Side-chain changes in a minibinder for a bacterial DUF1795 protein

The target was a bacterial DUF1795 domain-containing protein, with the sequence MLRRLVVASLAGVLAACGGQSGSSATTPTPSASPYVATESGFSAVFPATPAKQTQKVNQPGINADLTLYTATTNDEQVIVGYEPLPLAPQQSEIQSRLDAGVAGSASNTNGTVLSKSNTTFLGQPAEDAVIQAQGAVVHERIVFFGAKLYIFEGITRTTDAKHPAYDTVLATFKTL

The starting minibinder was DDDDDDDLARRREAAQNEMRDEFLKLLKKNDDDDDDESWLQLIAQYAILFAFFQILVEEEAEQ

Predicted complex (target, then binder):
């Protein structure tokens, strides 16, 4: 059944990797140009031009368009996800929403949260998690900037694998 | 009446279960095709979608 847009998103995934055989070095010079995601209110340095795609969430009581920016290297995939909210969460609500996001990722992939920590990202409360899911490792950060929700993911094959693209996106991320 | 709230929660749970079932089905199909790059992409996309979905459900419930 395609009413959930799940199958359509799979087809878009394969197109992101076409033709790029000699991937750039994972340790670029500091002069690498940021990708500017004007519609999603951020810029960040990706290891290659990210594929931008919109995913629809049409669920009972929820109708949202998520914007995903995906880049792939040899053994790492990095995603920045964005959703505008109708209202900024109240400060008392932020922690439970961060926890819900991590729990959603873990439980629905039959995954296990290996570690979880609260942190600060560009002056805002954020939550980091490492989730082992289906033979892969999901590195995740969730943060709100007012009424803008951002989720960052770096996917690796093992817990020991390095994730320099994920680290670089986070280190260079700026709101516009 | 309590029945309206229970119905909305049940429909959301069913939709989430449907999404999870589709993820697992696609993952098994990918394993049969021996495509390791697609495996990582599937996990990445669905993990982030489930995170967004659960946050949006939480926002709706708290109003």

All structures and changes in binding described here were computed, and none was measured.

The first trial made Leu8Met in the binder's first helix, and Leu40Gln and Phe52Val in its second. Leu8 lay against the target's Pro60, Leu40 against Ile155 and Arg157, and Phe52 across a strand surface including Leu66, Gly81, Glu83, Leu149 and Ile151. The combination was predicted to be tolerated, and the parent stayed. Met8 kept Pro60, Gln40 kept only Ile155, and Val52 reached just Leu66 and Glu83. New hydrogen bonds from the binder's Gln41 and Gln45 may have offset the lost packing.

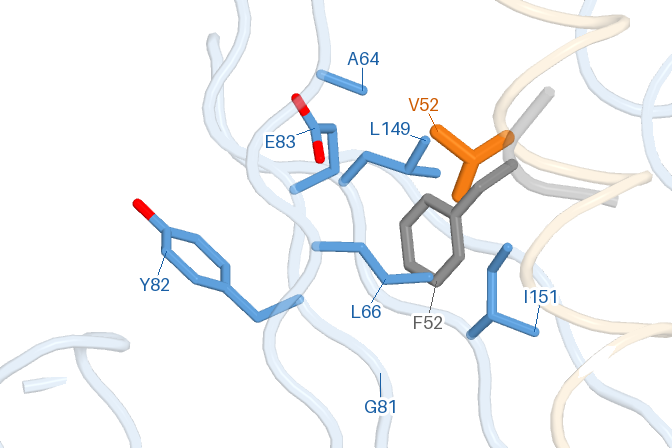
Phe52Val near the target's Leu66, Glu83, Leu149 and Ile151, with the old side chain gray, the new one orange and target residues blue. Only one of the repeated predictions is pictured each time, with dashes for its possible hydrogen bonds; the text counts only contacts that most of the models share.

Next came Arg12Ser and Ile55Leu. Arg12 packed against the target's loop residue Pro60 and hydrogen-bonded to its backbone, while Ile55 sat between helical Arg97 and Gly101 and the strand residues Ile142, Phe144 and Leu149. The modelled interface deteriorated, and both changes were dropped. Ser12 made no lasting contact, and Leu55 lost Ile142 and Phe144. Serine was probably too short for the loop, and leucine's branching may have fitted the hydrophobic pocket less well; either could have been responsible.

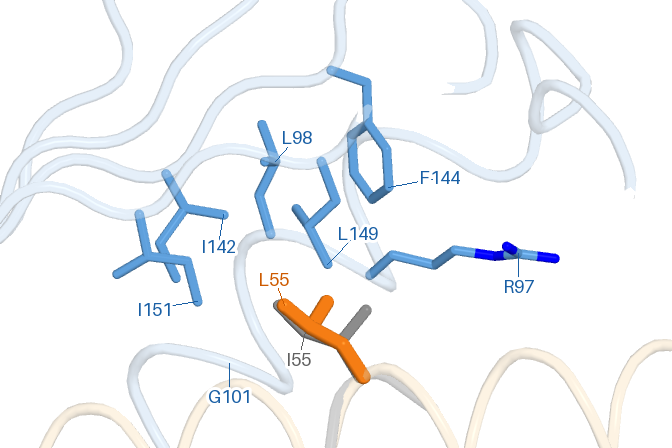
Ile55Leu among the target's Arg97, Gly101, Ile142, Phe144 and Leu149.

The third trial combined Arg11Leu, Ala47Phe and Glu58Tyr. Arg11 touched the target's Pro60, Ala47 lay against Val138 with a backbone hydrogen bond to Ser105, and Glu58 rested on Arg97 and Ala100. This set was predicted to be damaging and was discarded. Leu11 kept Pro60, Tyr58 added Ser96, and Phe47 reached Thr109, Glu140 and Glu153, among others. However, the Ser105 hydrogen bond disappeared, as did the contact of the binder's Ala51 with the target's Gly101. The bulky ring at 47 may have disturbed the seating of the helix, though it was not tested alone.

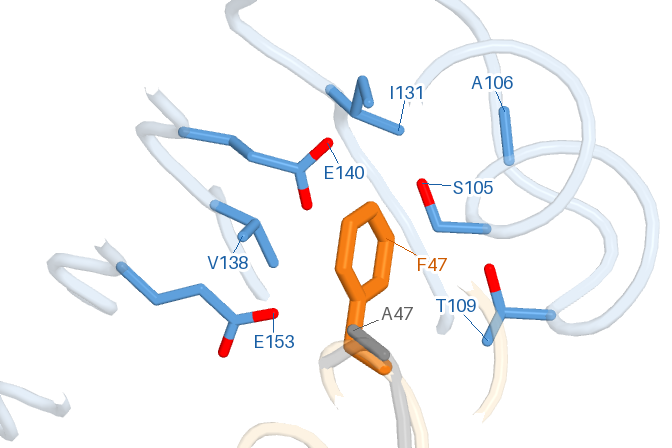
Ala47Phe beside the target's Ser105, Thr109, Val138, Glu140 and Glu153.

Ala44Ile was tried by itself, where the second helix crossed the target's strands and alanine touched Ile79 and Ile155. The modelled interface improved, and this design became the parent. Ile44 retained those neighbours and extended to Gln77, Val78, Glu153 and Gly154, while the binder's Ile43 picked up the target's Ile155. The larger hydrophobic side chain probably filled space that alanine had left open.

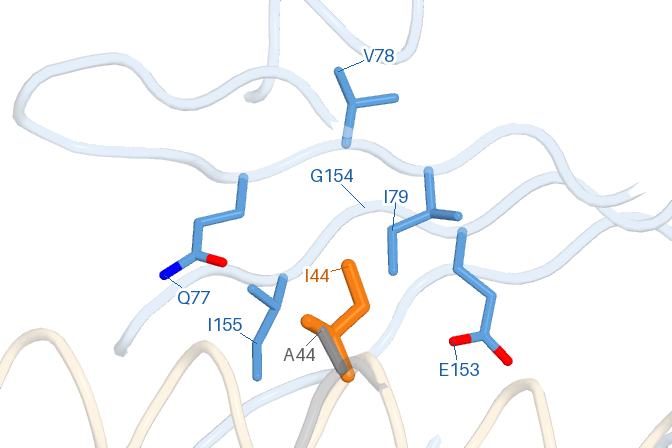
Ala44Ile against the target's Gln77, Ile79, Glu153 and Ile155.

The fifth trial paired Leu24Phe in the first helix with Trp39Arg in the second. In the parent, Leu24 only grazed the target's Asn110 and Gln134, and Trp39 only grazed Gln134 and Gly135. The pair was predicted to be advantageous, and both were carried forward. Phe24 packed against Thr109, Asn110 and Gln134, and Arg39 lay along Gln134 and hydrogen-bonded to its backbone. The binder's Glu37 also gained a salt bridge to the target's Arg157. A broad ring and a long hydrogen-bond donor plausibly suited these polar loops, but their contributions could not be separated.

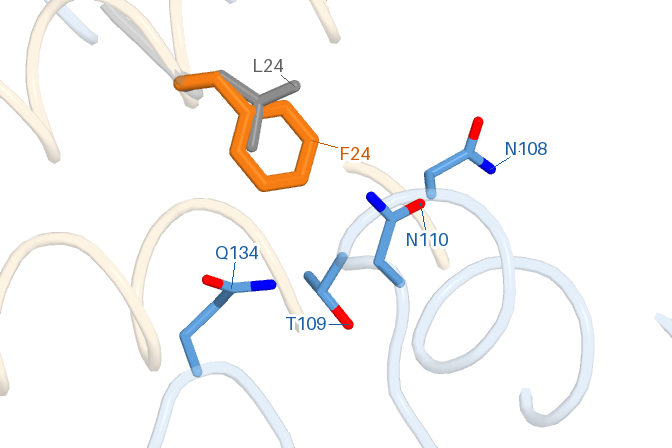
Leu24Phe near the target's Thr109, Asn110 and Gln134, with the old binder laid onto the new pose.

Arg20Lys, Ile48Leu and Gln54Gly followed. Arg20 hydrogen-bonded to the target's Asn108, and Gln54 lay on Ala100 and Gly104. Ile48 packed against Leu68, Ile79, Ile151 and Glu153, with a backbone hydrogen bond to the last. Predicted binding was about the same, so the parent stood. Lys20 hydrogen-bonded to Asn110 instead, Leu48 added Gly81 but lost the backbone bond, and Gly54 scarcely met the target. The similar chemistry at 20 and 48 probably preserved what mattered.

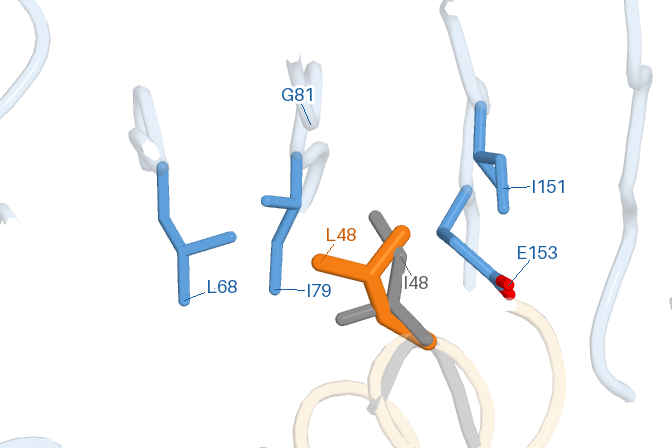
Ile48Leu among the target's Leu68, Ile79, Gly81, Ile151 and Glu153.

The seventh trial brought Arg12Phe, Leu42Phe and Glu58Ile. Arg12 held the target's Pro60, Leu42 had no persistent partner, and Glu58 touched Arg97 and Ala100. The modelled interface was no better or worse, and nothing was kept. Phe12 exchanged Pro60 for Ile62, Phe42 found the target's Leu14, and Ile58 retained only Ala100. New hydrophobic contacts may simply have balanced those surrendered.

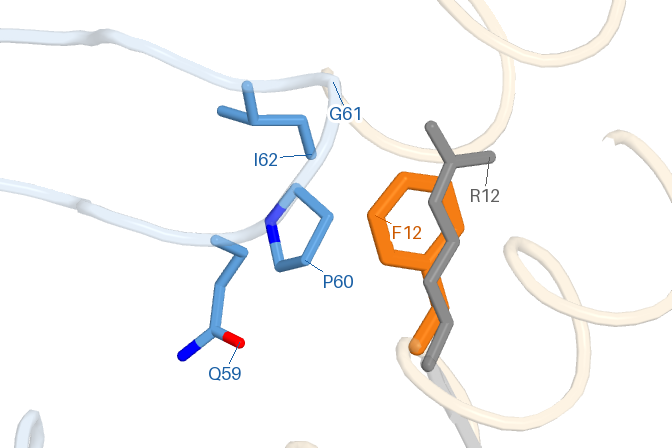
Arg12Phe at the target's Gln59, Pro60, Gly61 and Ile62.

Glu37Asp, Ala47Asp and Phe53Gly were then made together. Glu37 had its salt bridge to the target's Arg157 and a backbone hydrogen bond to Gln77, Ala47 met Ser105 and Val138, and Phe53 touched Gln59. These changes were predicted to be tolerated but were not adopted. Asp37 preserved both interactions, while Gly53 all but lost Gln59. Unlike phenylalanine, Asp47 kept the backbone bond to Ser105, and it added a side-chain bond there. That may have compensated for placing a negative charge near the target's Glu140 and Glu153.

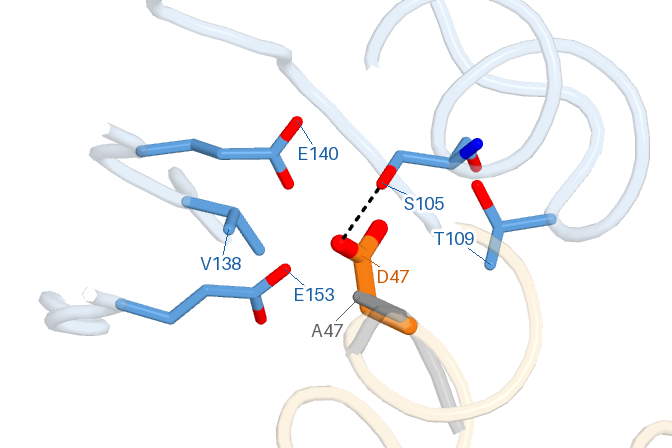
Ala47Asp beside the target's Ser105, Val138, Glu140 and Glu153.

In the ninth trial, Gln41Asn shortened a second-helix side chain that only brushed the target's Gln77. The modelled interface held level, leaving the parent in place. Asn41 hydrogen-bonded to Gln77, and the binder's Gln45 gained contacts with the target's Thr70 and Ile79. Such polar bonds may earn little when they merely replace bonds to water.

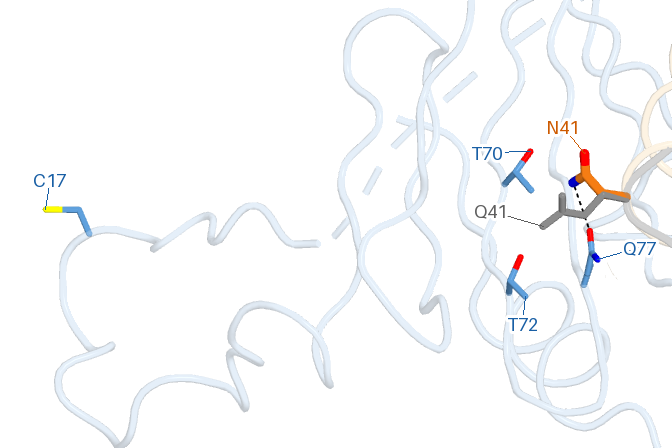
Gln41Asn near the target's Thr70, Thr72 and Gln77.

Glu37Gln, also made alone, removed the charge from the residue paired with the target's Arg157. It was predicted to be neutral and was not retained. Gln37 lost the salt bridge, kept the backbone bond to Gln77 and gained a hydrogen bond to the backbone of Thr73. The salt bridge therefore appeared replaceable.

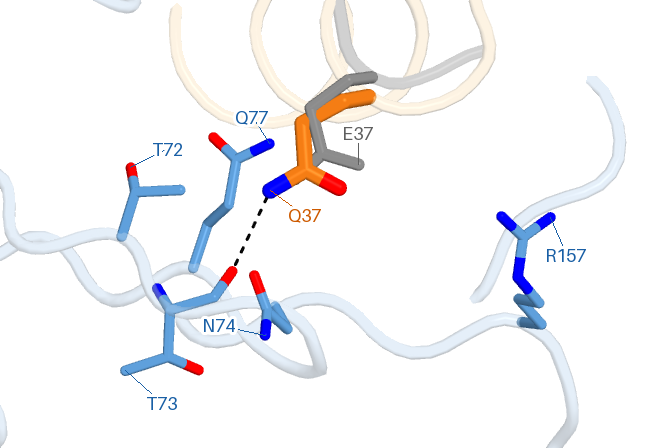
Glu37Gln near the target's Thr73, Gln77 and Arg157.

The eleventh trial combined Gln45Thr with Ile48Leu. Gln45 lightly touched the target's Gln53, Thr70 and Ile79, while Ile48 occupied the patch around Leu68 and Ile151. Again the prediction hardly moved, and the parent remained. Thr45 just brushed Ile79, and Leu48 kept the same packing partners without the backbone bond to Glu153. Hydrophobic coverage at 48 seemed to matter more than that bond.

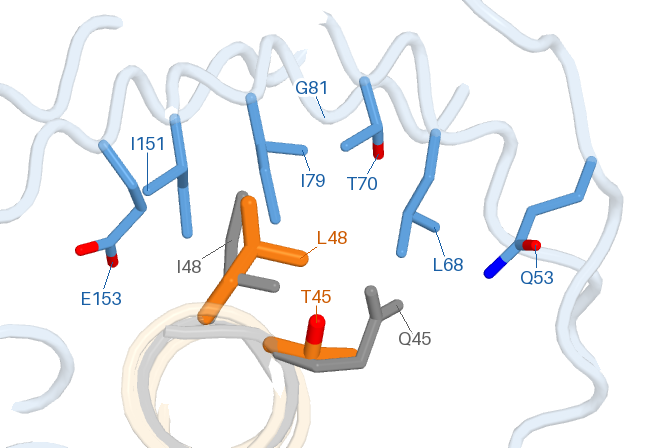
Ile48Leu and Gln45Thr over the target's Leu68, Thr70, Ile79 and Ile151.

Arg12Leu, Ser38Ala and Glu58Lys came next. Arg12 was hydrogen-bonded to the target's Pro60, Ser38 made no lasting contact, and Glu58 lay on Arg97 and Ala100. The modelled interface improved, and all three entered the parent. Leu12 gave up the hydrogen bond but packed against both Pro60 and Ile62, whereas phenylalanine had reached only Ile62 and serine neither. Ala38 remained out of contact, though alanine generally favors a helix. Lys58 added Ser96, but so had tyrosine in a rejected design, so that contact alone did not explain the gain. Leucine's fit to the loop was a plausible contributor, although no change was isolated.

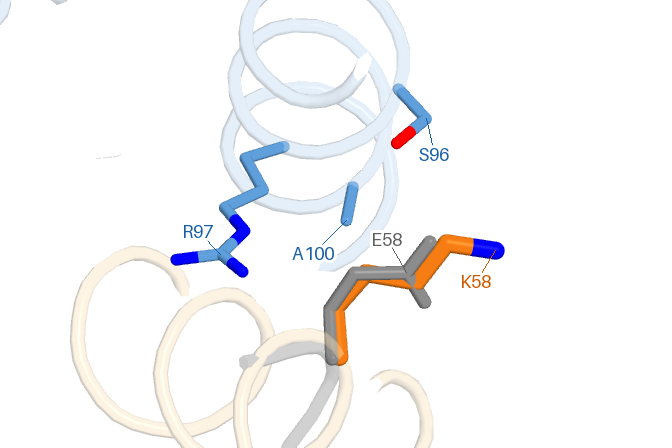
Glu58Lys beside the target's Ser96, Arg97 and Ala100.

The thirteenth trial made Leu26Glu, Gln41Asn and Glu59Ala. Leu26 had no steady partner, Gln41 now packed against the target's Gln77, and Glu59 formed a salt bridge with Arg97. The set was predicted to be tolerated, without displacing the parent. Glu26 made no contact either, Asn41 again hydrogen-bonded to Gln77, and Ala59 touched Arg97 without the charge pairing. The binder's Glu62 still paired with that arginine, perhaps softening the loss.

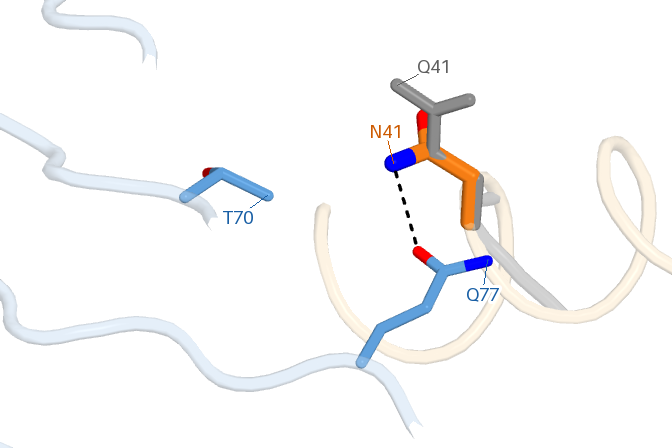
Gln41Asn beside the target's Thr70 and Gln77.

Ile44Ala, Ile48Phe and Leu56Glu were tried together. Ile44 spanned the target's strands around Ile79 and Ile155, Ile48 covered the adjoining patch, and Leu56 touched Ile62, Ala64 and Glu83. The modelled interface was essentially unchanged, and the parent was kept. Ala44 fell back to Ile79 and Ile155, Phe48 exchanged Ile79 for Leu66 and Gly81, and Glu56 kept Ile62 but sat near the like-charged Glu83. Since isoleucine at 44 had helped on its own, something probably compensated, perhaps the larger ring at 48 or the new contacts of the binder's Phe52 with the target's Val57 and Ala64.

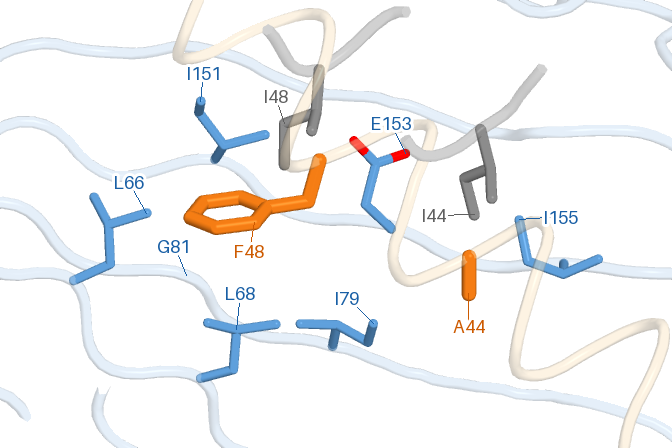
Ile48Phe and Ile44Ala over the target's Leu66, Leu68, Ile79, Ile151 and Ile155.

Another trial paired Ile48Leu, in the patch around the target's Leu68 and Ile151, with Glu59Ala, at the salt bridge to Arg97. No clear difference in binding was predicted, and neither was adopted. Leu48 added Gly81 and lost its backbone bond to Glu153, while Ala59 kept only packing against Arg97. As before, neither polar interaction appeared essential.

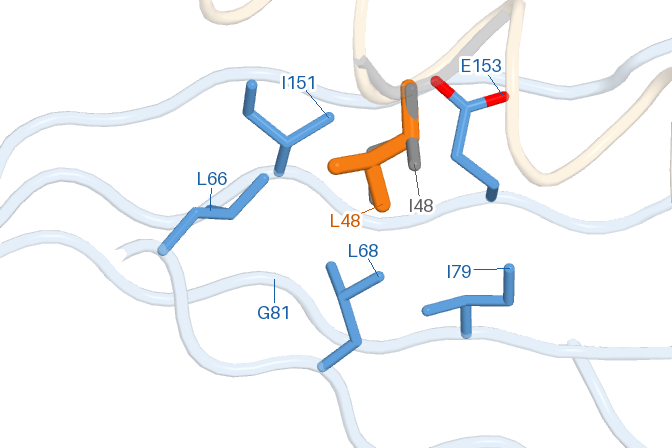
Ile48Leu among the target's Leu68, Ile79, Gly81 and Ile151.

Val57Ala trimmed a second-helix residue that was only marginally in contact with the target's Ile62. It was predicted to be tolerated, and the parent stood. Ala57 brushed Ile62 in the same way, suggesting that valine's extra bulk had contributed little.

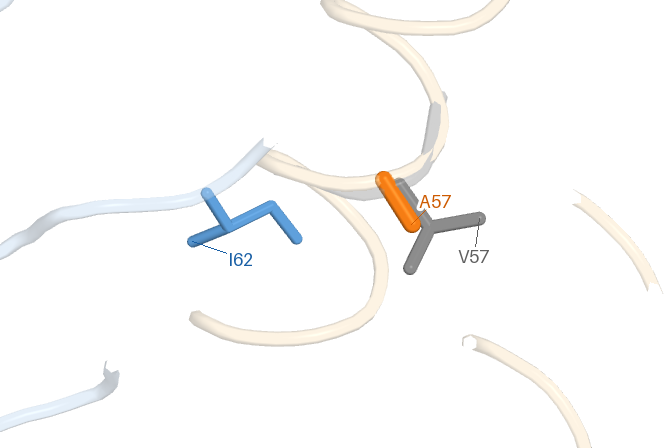
Val57Ala next to the target's Ile62.

The best design came from the twelfth trial and carried Arg12Leu, Leu24Phe, Ser38Ala, Trp39Arg, Ala44Ile and Glu58Lys. Its modelled interface was confidently predicted and greatly improved over the start. Its sequence was DDDDDDDLARRLEAAQNEMRDEFFKLLKKNDDDDDDEARLQLIIQYAILFAFFQILVKEEAEQ

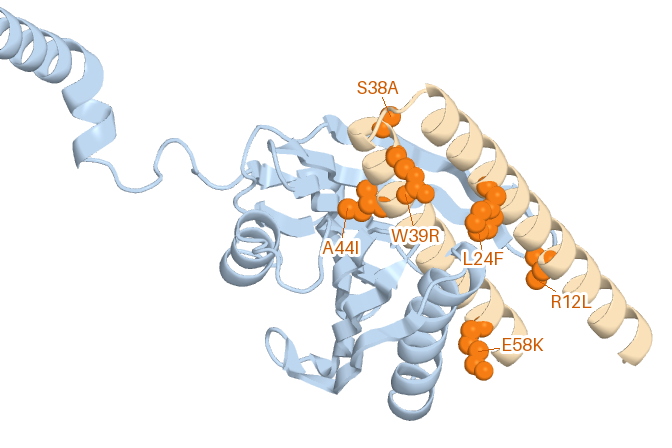
The whole final complex, with the target pale blue, the binder pale orange and side chains that differ from the start as orange spheres.

For this target, the predictions favor a helix that lays hydrophobic side chains across the strands, through binder positions 44, 48, 52 and 55. Isoleucine at 44, against the target's Ile79 and Ile155, was the only improvement traced to a single change. Position 48 accepted isoleucine, leucine or phenylalanine. Phe52 gave broad coverage, though valine was tolerated alongside other changes, and Ile55 reached the target's Ile142 where leucine did not. Around this core, the favored design placed leucine at 12 against the target's Pro60 and Ile62, phenylalanine at 24 and arginine at 39 around Gln134, and lysine at 58 along the helix bearing Arg97, all introduced in groups.

The predictions argue for keeping binder position 47 small, and for avoiding the combinations that put phenylalanine there or paired serine at 12 with leucine at 55. They offered little reward for adjusting polar contacts at 37, 41, 45 and 59, and generally favored well-fitted packing over additional hydrogen bonds or salt bridges.